# Nanobody substitutions against a sigma-70 region 4 protein

The target was an RNA polymerase sigma-70 region 4 domain-containing protein from Caldisericota, possibly just one domain of it. The site was a mostly helical surface of aromatic and aliphatic side chains, mixed with polar and charged ones.

Target sequence: MKLKNSERTVIEEVFFRGKNITQISKDLKVSRSCINYRLKKGMTNLKKLIVEEIGVDNVERLIKSTIKLH

Starting nanobody: EVQLVESGGRLVRTGGSLRLSCAASGFTSSLFAMGWFRQAPGKEREVVAAIFIHIGYEWHADSVKGRFTISRDNAKNTVYLQMNSLKPEDTAVYYCAASLNLYIVEGRVDYWGQGTQVTVSS

Predicted starting complex, target first:
């Protein structure tokens, strides 16, 4: 399973560029609702990829630490 | 409890190549992301590359895309930065970063290395 380009872009802006939804919305000229949807879908797909690699038990620790930081 | 040790920084000529290494030790099984930052004199530290280490997802900042490549060695918990086509503006202290989450962003990084100096001469 691969991330769509739109999902990947939003994930990169959040985790590597440190942008919030409003900043990404302005930079990409896409509504905040659409950015939030892309982020939610992208995180769901990213979680699945990580679970496939290291198992659900190992990912639970990651989810707690990443989600709390959002 | 995680220590990061960078190596490989040196003086190189414009157009040259250099490979940086960052070895992680300690409780490295808790790391999910690693990356490289750089800080040029008088500038703020900026991210240049990152990787989600479990799935091998690589990312590069636009300023280095096509010239720098992040990679990993999961068996040793080592990440690398291959730097090609070096320019004087790449001169900086390069820092390895690691986090217990997916963020590789200033202020969200959990562990930093000591830094390694890269100098690119004309």
């Amino acid at each position: 399973m691969k991330l769509k380009n739109s999902e990947r872009t939003v994930i990169e802006e959040v985790f590597f560029r440190g942008k919030n939804i409003t900043q990404i919305s302005k930079d990409l000229k896409v509504s905040r609702s659409c950015i939030n949807y892309r982020l939610k879908k992208g995180m769901t797909n990213l979680k699945k990829l990580i679970v496939e690699e290291i198992g659900v038990d190992n990912v639970e620790r990651l989810i707690k630490s990443t989600i709390k930081l959002h | 409890e995680v220590q990061l040790v960078e190596s490989g920084g040196r003086l190189v000529r414009t157009g040259g190549s250099l490979r940086l290494s960052c070895a992680a030790s300690g409780f490295t099984s808790s790391l999910f992301a690693m990356g490289w930052f750089r800080q040029a004199p008088g500038k703020e530290r900026e991210v240049v590359a990152a990787i989600f280490i479990h799935i091998g997802y690589e990312w590069h900042a636009d300023s280095v895309k096509g010239r720098f490549t992040i990679s990993r060695d999961n068996a040793k918990n080592t990440v690398y930065l291959q730097m090609n086509s070096l320019k004087p503006e790449d001169t900086a202290v390069y820092y390895c970063a690691a986090s217990l989450n997916l963020y590789i962003v200033e202020g969200r990084v959990d562990y930093w290395g000591q830094g390694t100096q890269v100098t690119v001469s004309s």

All structures and binding outcomes here were predicted by computation, and none was measured. Numbering is sequential along each chain and follows no antibody scheme. Each mutant carried one nanobody substitution and was compared with the running best, initially the starting design.

## I55L

I55L, in CDR2, was predicted to be tolerated. Like isoleucine, leucine lay against target L49 and I50, and it also reached E53. This greasy patch seemed to accept either isomer, and I55 was kept.

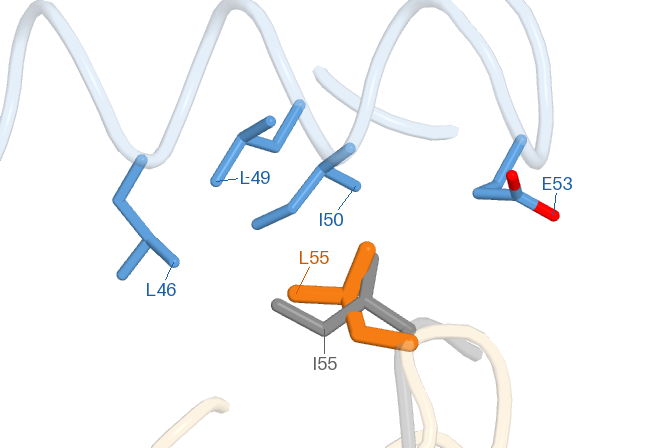
I55L, with the old side chain in gray, the new one in orange and target L46, L49, I50 and E53 in blue. Only one of the repeated predictions is pictured each time, with dashes for its possible hydrogen bonds; a bond that most other predictions lack is treated as absent in the text.

## W59H

The CDR2 substitution W59H was expected to hurt. Tryptophan had spanned target E12, F16 and R17, whereas histidine met only F16. The smaller ring probably could not cover this stretch of helix.

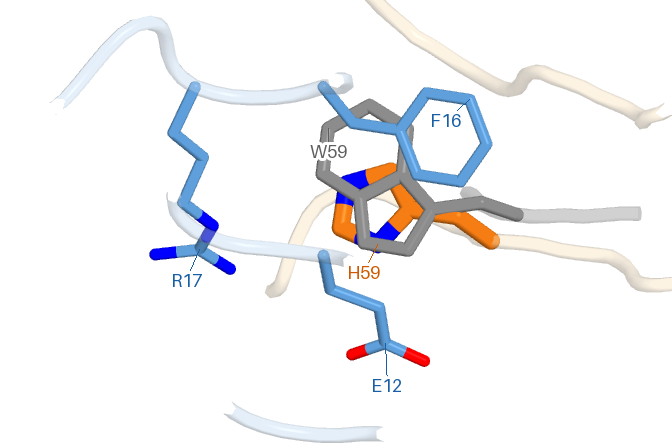
W59H beside target E12, F16 and R17.

## W59Y

W59Y was predicted to be harmless. Tyrosine still rested on target E12 and F16, and it replaced the packing against R17 with a hydrogen bond. Its hydroxyl may have made up for the smaller ring, but with no gain, W59 stayed.

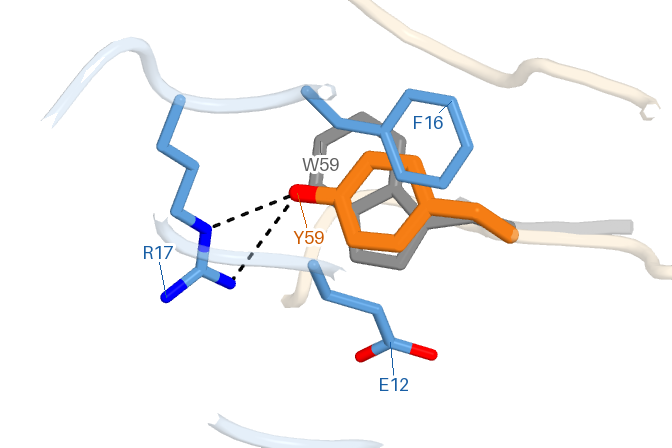
W59Y beside target E12, F16 and R17.

## S30Y

In CDR1, S30Y was expected to make little difference. Serine had no steady contact with the target, while tyrosine leaned on target R61. The added contact apparently contributed little, and the substitution was not kept.

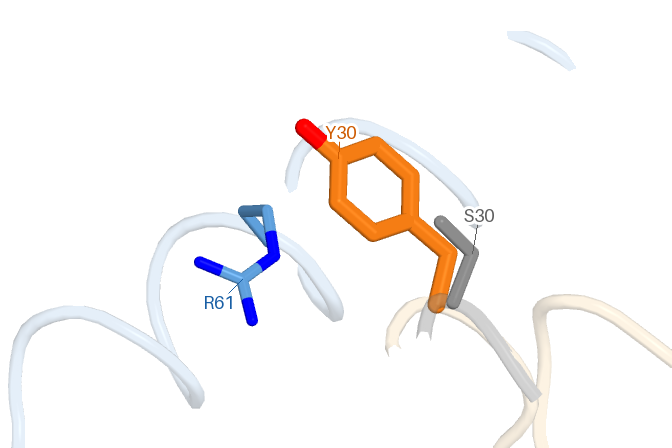
S30Y with target R61.

## N101S

The CDR3 mutant N101S was predicted to be neutral. Asparagine had touched target T66 and L69, and the shorter serine touched S65 instead. Either small polar residue seemed adequate, so the running best was unchanged.

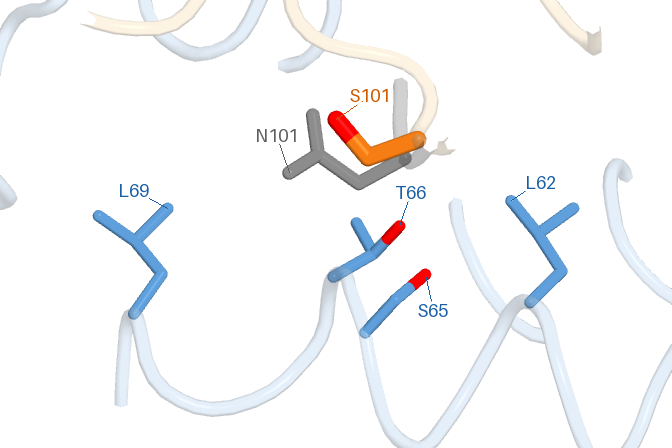
N101S near target L62, S65, T66 and L69.

## Y103I

Y103I, in CDR3, was predicted to be harmful. Tyrosine had packed against target V14, F15 and H70 and hydrogen-bonded to H70, but isoleucine contacted only T66. Losing the flat ring and its hydroxyl plausibly explained the cost.

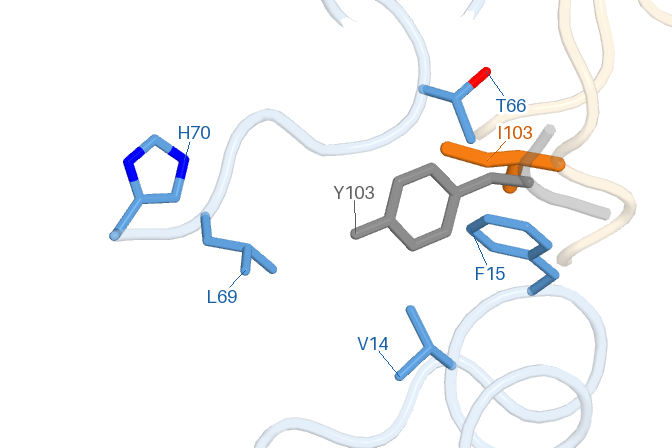
Y103I among target V14, F15, T66, L69 and H70.

## V105I

The CDR3 substitution V105I was expected to help. Isoleucine kept valine's contacts with target F16 and G18 and added R17, suggesting that one more carbon improved the fit at the helix end. Among other shifts, the backbone of nanobody L102 gained a hydrogen bond to target T66, while that of nanobody L100 lost one to target S65. This mutant became the running best, carrying I105 forward.

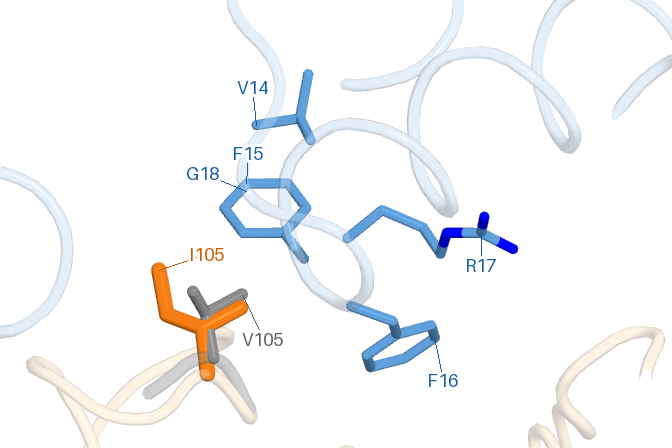
V105I alongside target V14 through G18.

## I55Y

I55Y was predicted to be severely damaging. In the running best, isoleucine sat against target I50 and E53; tyrosine kept I50 but traded E53 for L46. Nanobody L102 also lost its backbone hydrogen bond. The ring may have been too bulky for a spot that had accepted leucine.

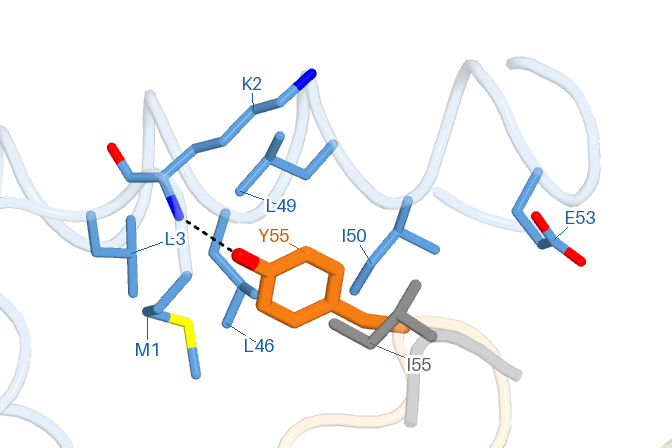
I55Y with nearby target residues, including L46, L49, I50 and E53.

## A50G

In CDR2, A50G was expected to hurt. Alanine's methyl group had pressed on target F16, which glycine hardly grazed. Removing it probably left a small gap and may have made the backbone more flexible.

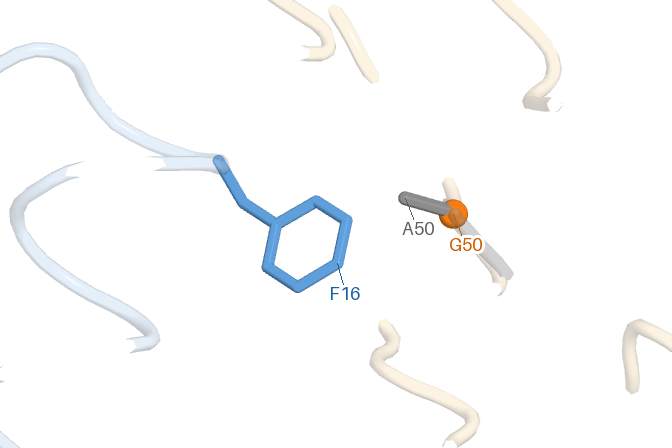
A50G next to target F16.

## I104D

The CDR3 mutant I104D was predicted to be very harmful. Isoleucine had packed against target F16 while its backbone hydrogen-bonded to the backbone of target F15. The mutant could not be placed reliably on the target, so its contacts were unknown. The cost of burying a negative charge against phenylalanine was a likely cause.

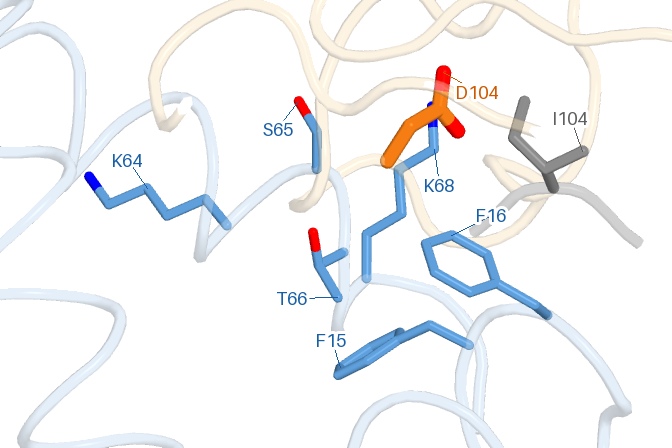
I104D laid onto the earlier design's pose, with target F15, F16, K64, S65, T66 and K68.

## H54L

H54L, in CDR2, was expected to hurt badly. Histidine and leucine both touched target I54, although nanobody F32 lost its contact with that residue and nanobody R108 lost a hydrogen bond to the target S65 backbone. These changes did not clearly explain so large a drop.

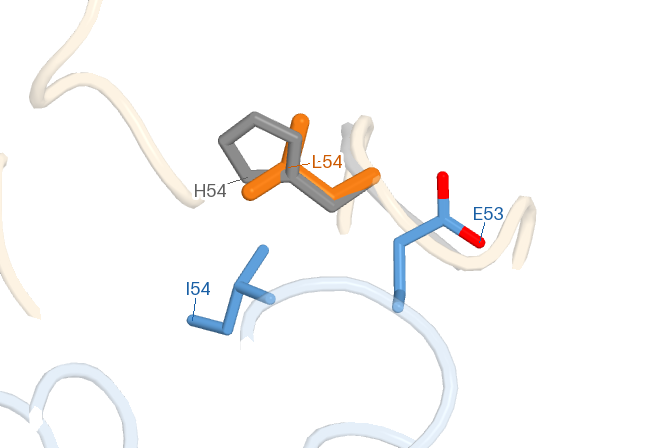
H54L beside target E53 and I54.

## F32L

The CDR1 substitution F32L was predicted to be damaging. Phenylalanine had bridged target I50, I54 and L62, while leucine held only L62. Hydrophobicity alone seemed insufficient without the ring's reach.

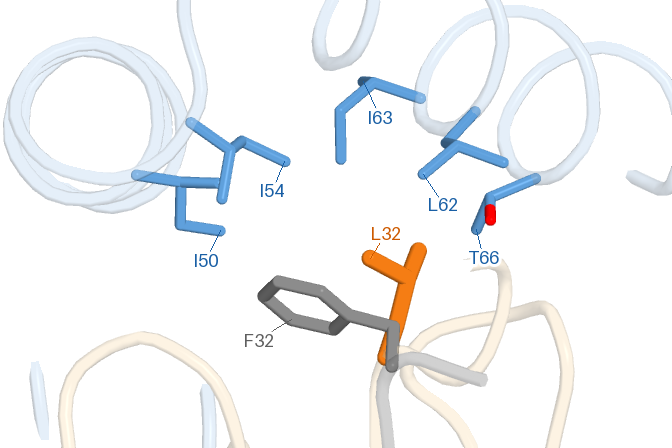
F32L among target I50, I54, L62, I63 and T66.

## W59V

W59V was predicted to be highly damaging. Valine retained target E12 and F16 but lost R17, the nanobody shifted, and its F52 came away from target F16 and L46. Together with the histidine and tyrosine mutants, this suggested that position 59 needed an aromatic side chain long enough to engage target R17.

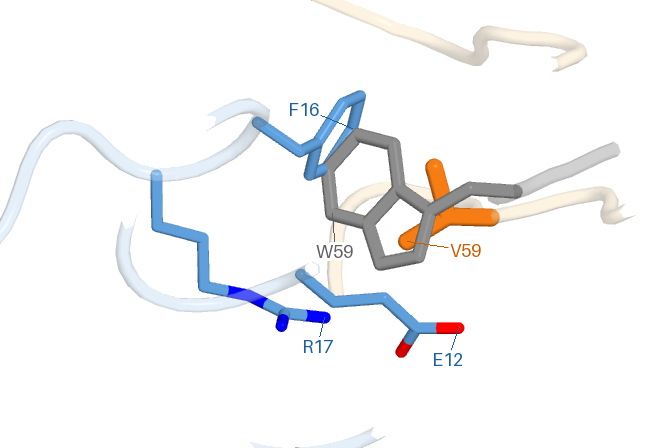
W59V beside target E12, F16 and R17.

## Y103W

Y103W was expected to hurt greatly. Tryptophan kept the contacts tyrosine now made with target V14, F15 and T66, adding L69 and a hydrogen bond to the T66 backbone. However, nanobody F32, L102 and R108 lost contacts elsewhere. The larger ring may have made its local gains at the expense of the overall fit.

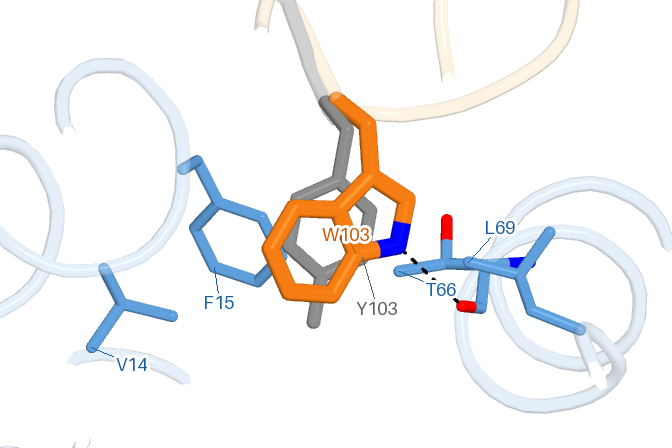
Y103W with target V14, F15, T66 and L69.

## I55V

The I55V mutant was predicted to be harmful. Valine touched target L49 and I50 in place of I50 and E53, and nanobody R108 lost hydrogen bonds to the target backbone. With leucine tolerated and tyrosine damaging, position 55 appeared to prefer a mid-sized aliphatic side chain.

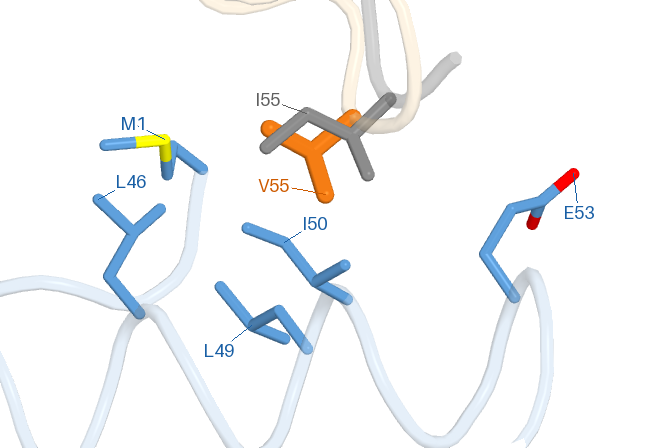
I55V near target M1, L46, L49, I50 and E53.

## F52Y

In CDR2, F52Y was predicted to be advantageous. The ring stayed on target F16 but gave up L46. Meanwhile nanobody L102 picked up target M43 and L46, and nanobody Y57 reached target F16. No hydrogen bond to the target appeared for the new hydroxyl, so the benefit may have come from this repacking. The mutant, carrying Y52 and I105, became the running best.

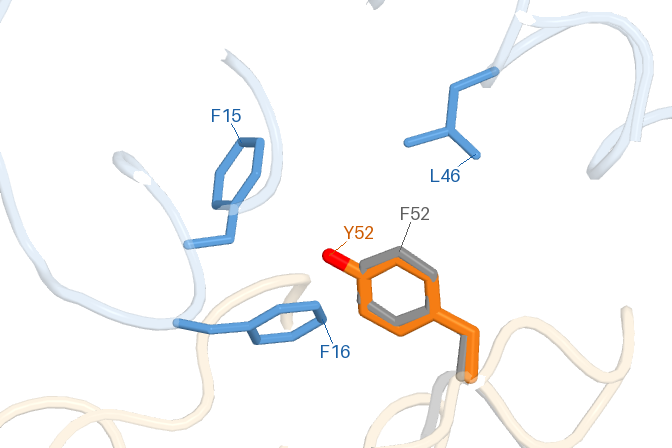
F52Y with target F15, F16 and L46.

## F32V

F32V was predicted to be very harmful. Where phenylalanine had covered target I50, I54 and L62, valine only brushed L62, and the nanobody moved on the target. As with leucine, but more severely, the smaller side chain seemed unable to span the patch.

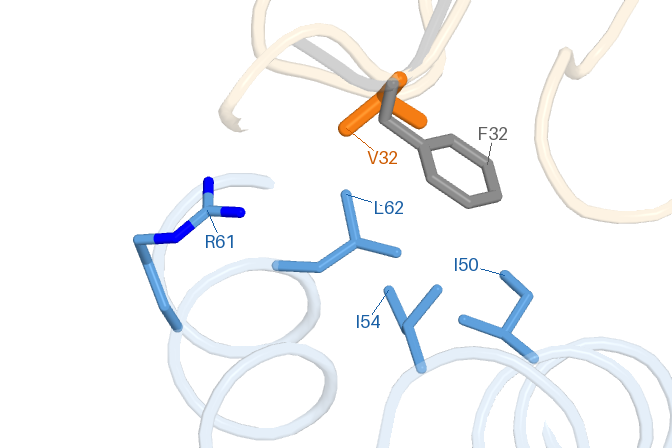
F32V among target I50, I54, R61 and L62.

## V105I and F52Y together

The best design overall combined V105I and F52Y. It was predicted to be far better than the starting nanobody, and its interface was modelled with confidence.

Final nanobody: EVQLVESGGRLVRTGGSLRLSCAASGFTSSLFAMGWFRQAPGKEREVVAAIYIHIGYEWHADSVKGRFTISRDNAKNTVYLQMNSLKPEDTAVYYCAASLNLYIIEGRVDYWGQGTQVTVSS

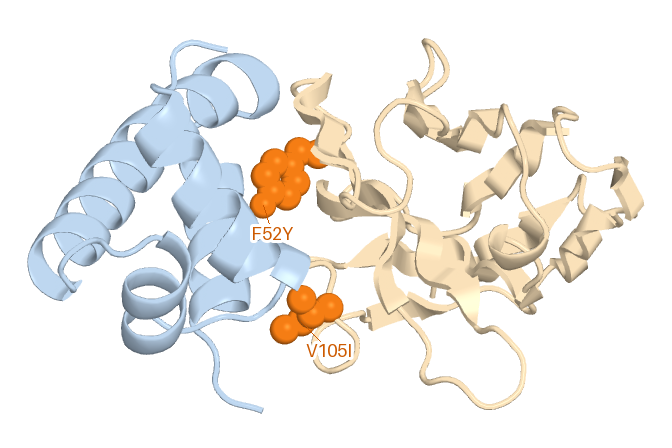
The whole final complex, with the target pale blue, the nanobody pale orange and the F52Y and V105I side chains as orange spheres.

## What the target wanted from a binder

The predictions favored close hydrophobic packing around target F16, supplied by nanobody A50, Y52, Y57, W59, I104 and I105. They preferred alanine to glycine at 50, tyrosine to phenylalanine at 52 and isoleucine to valine at 105, with tryptophan or tyrosine at 59. Target F15 was held by nanobody L102 and Y103 and by a backbone hydrogen bond from I104.

On the patch around target I50, I54 and L62, the favored nanobody residues were phenylalanine at 32, histidine at 54 and isoleucine or leucine at 55. Polar contacts completed the modelled interface, though their value was not tested directly: nanobody Y57 bonded to target E12, framework D62 formed a salt bridge with target R17, and nanobody R108 bonded to the target backbone at S65, T66 and K68.

The predictions argued against smaller aliphatic residues at nanobody positions 32, 55, 59 and 103, histidine at 59, leucine at 54 and aspartate at 104. Extra bulk was also disfavored at 55 and 103, even when it brought new local contacts. Both gains came from adding a single heavy atom to a side chain that already touched target F16.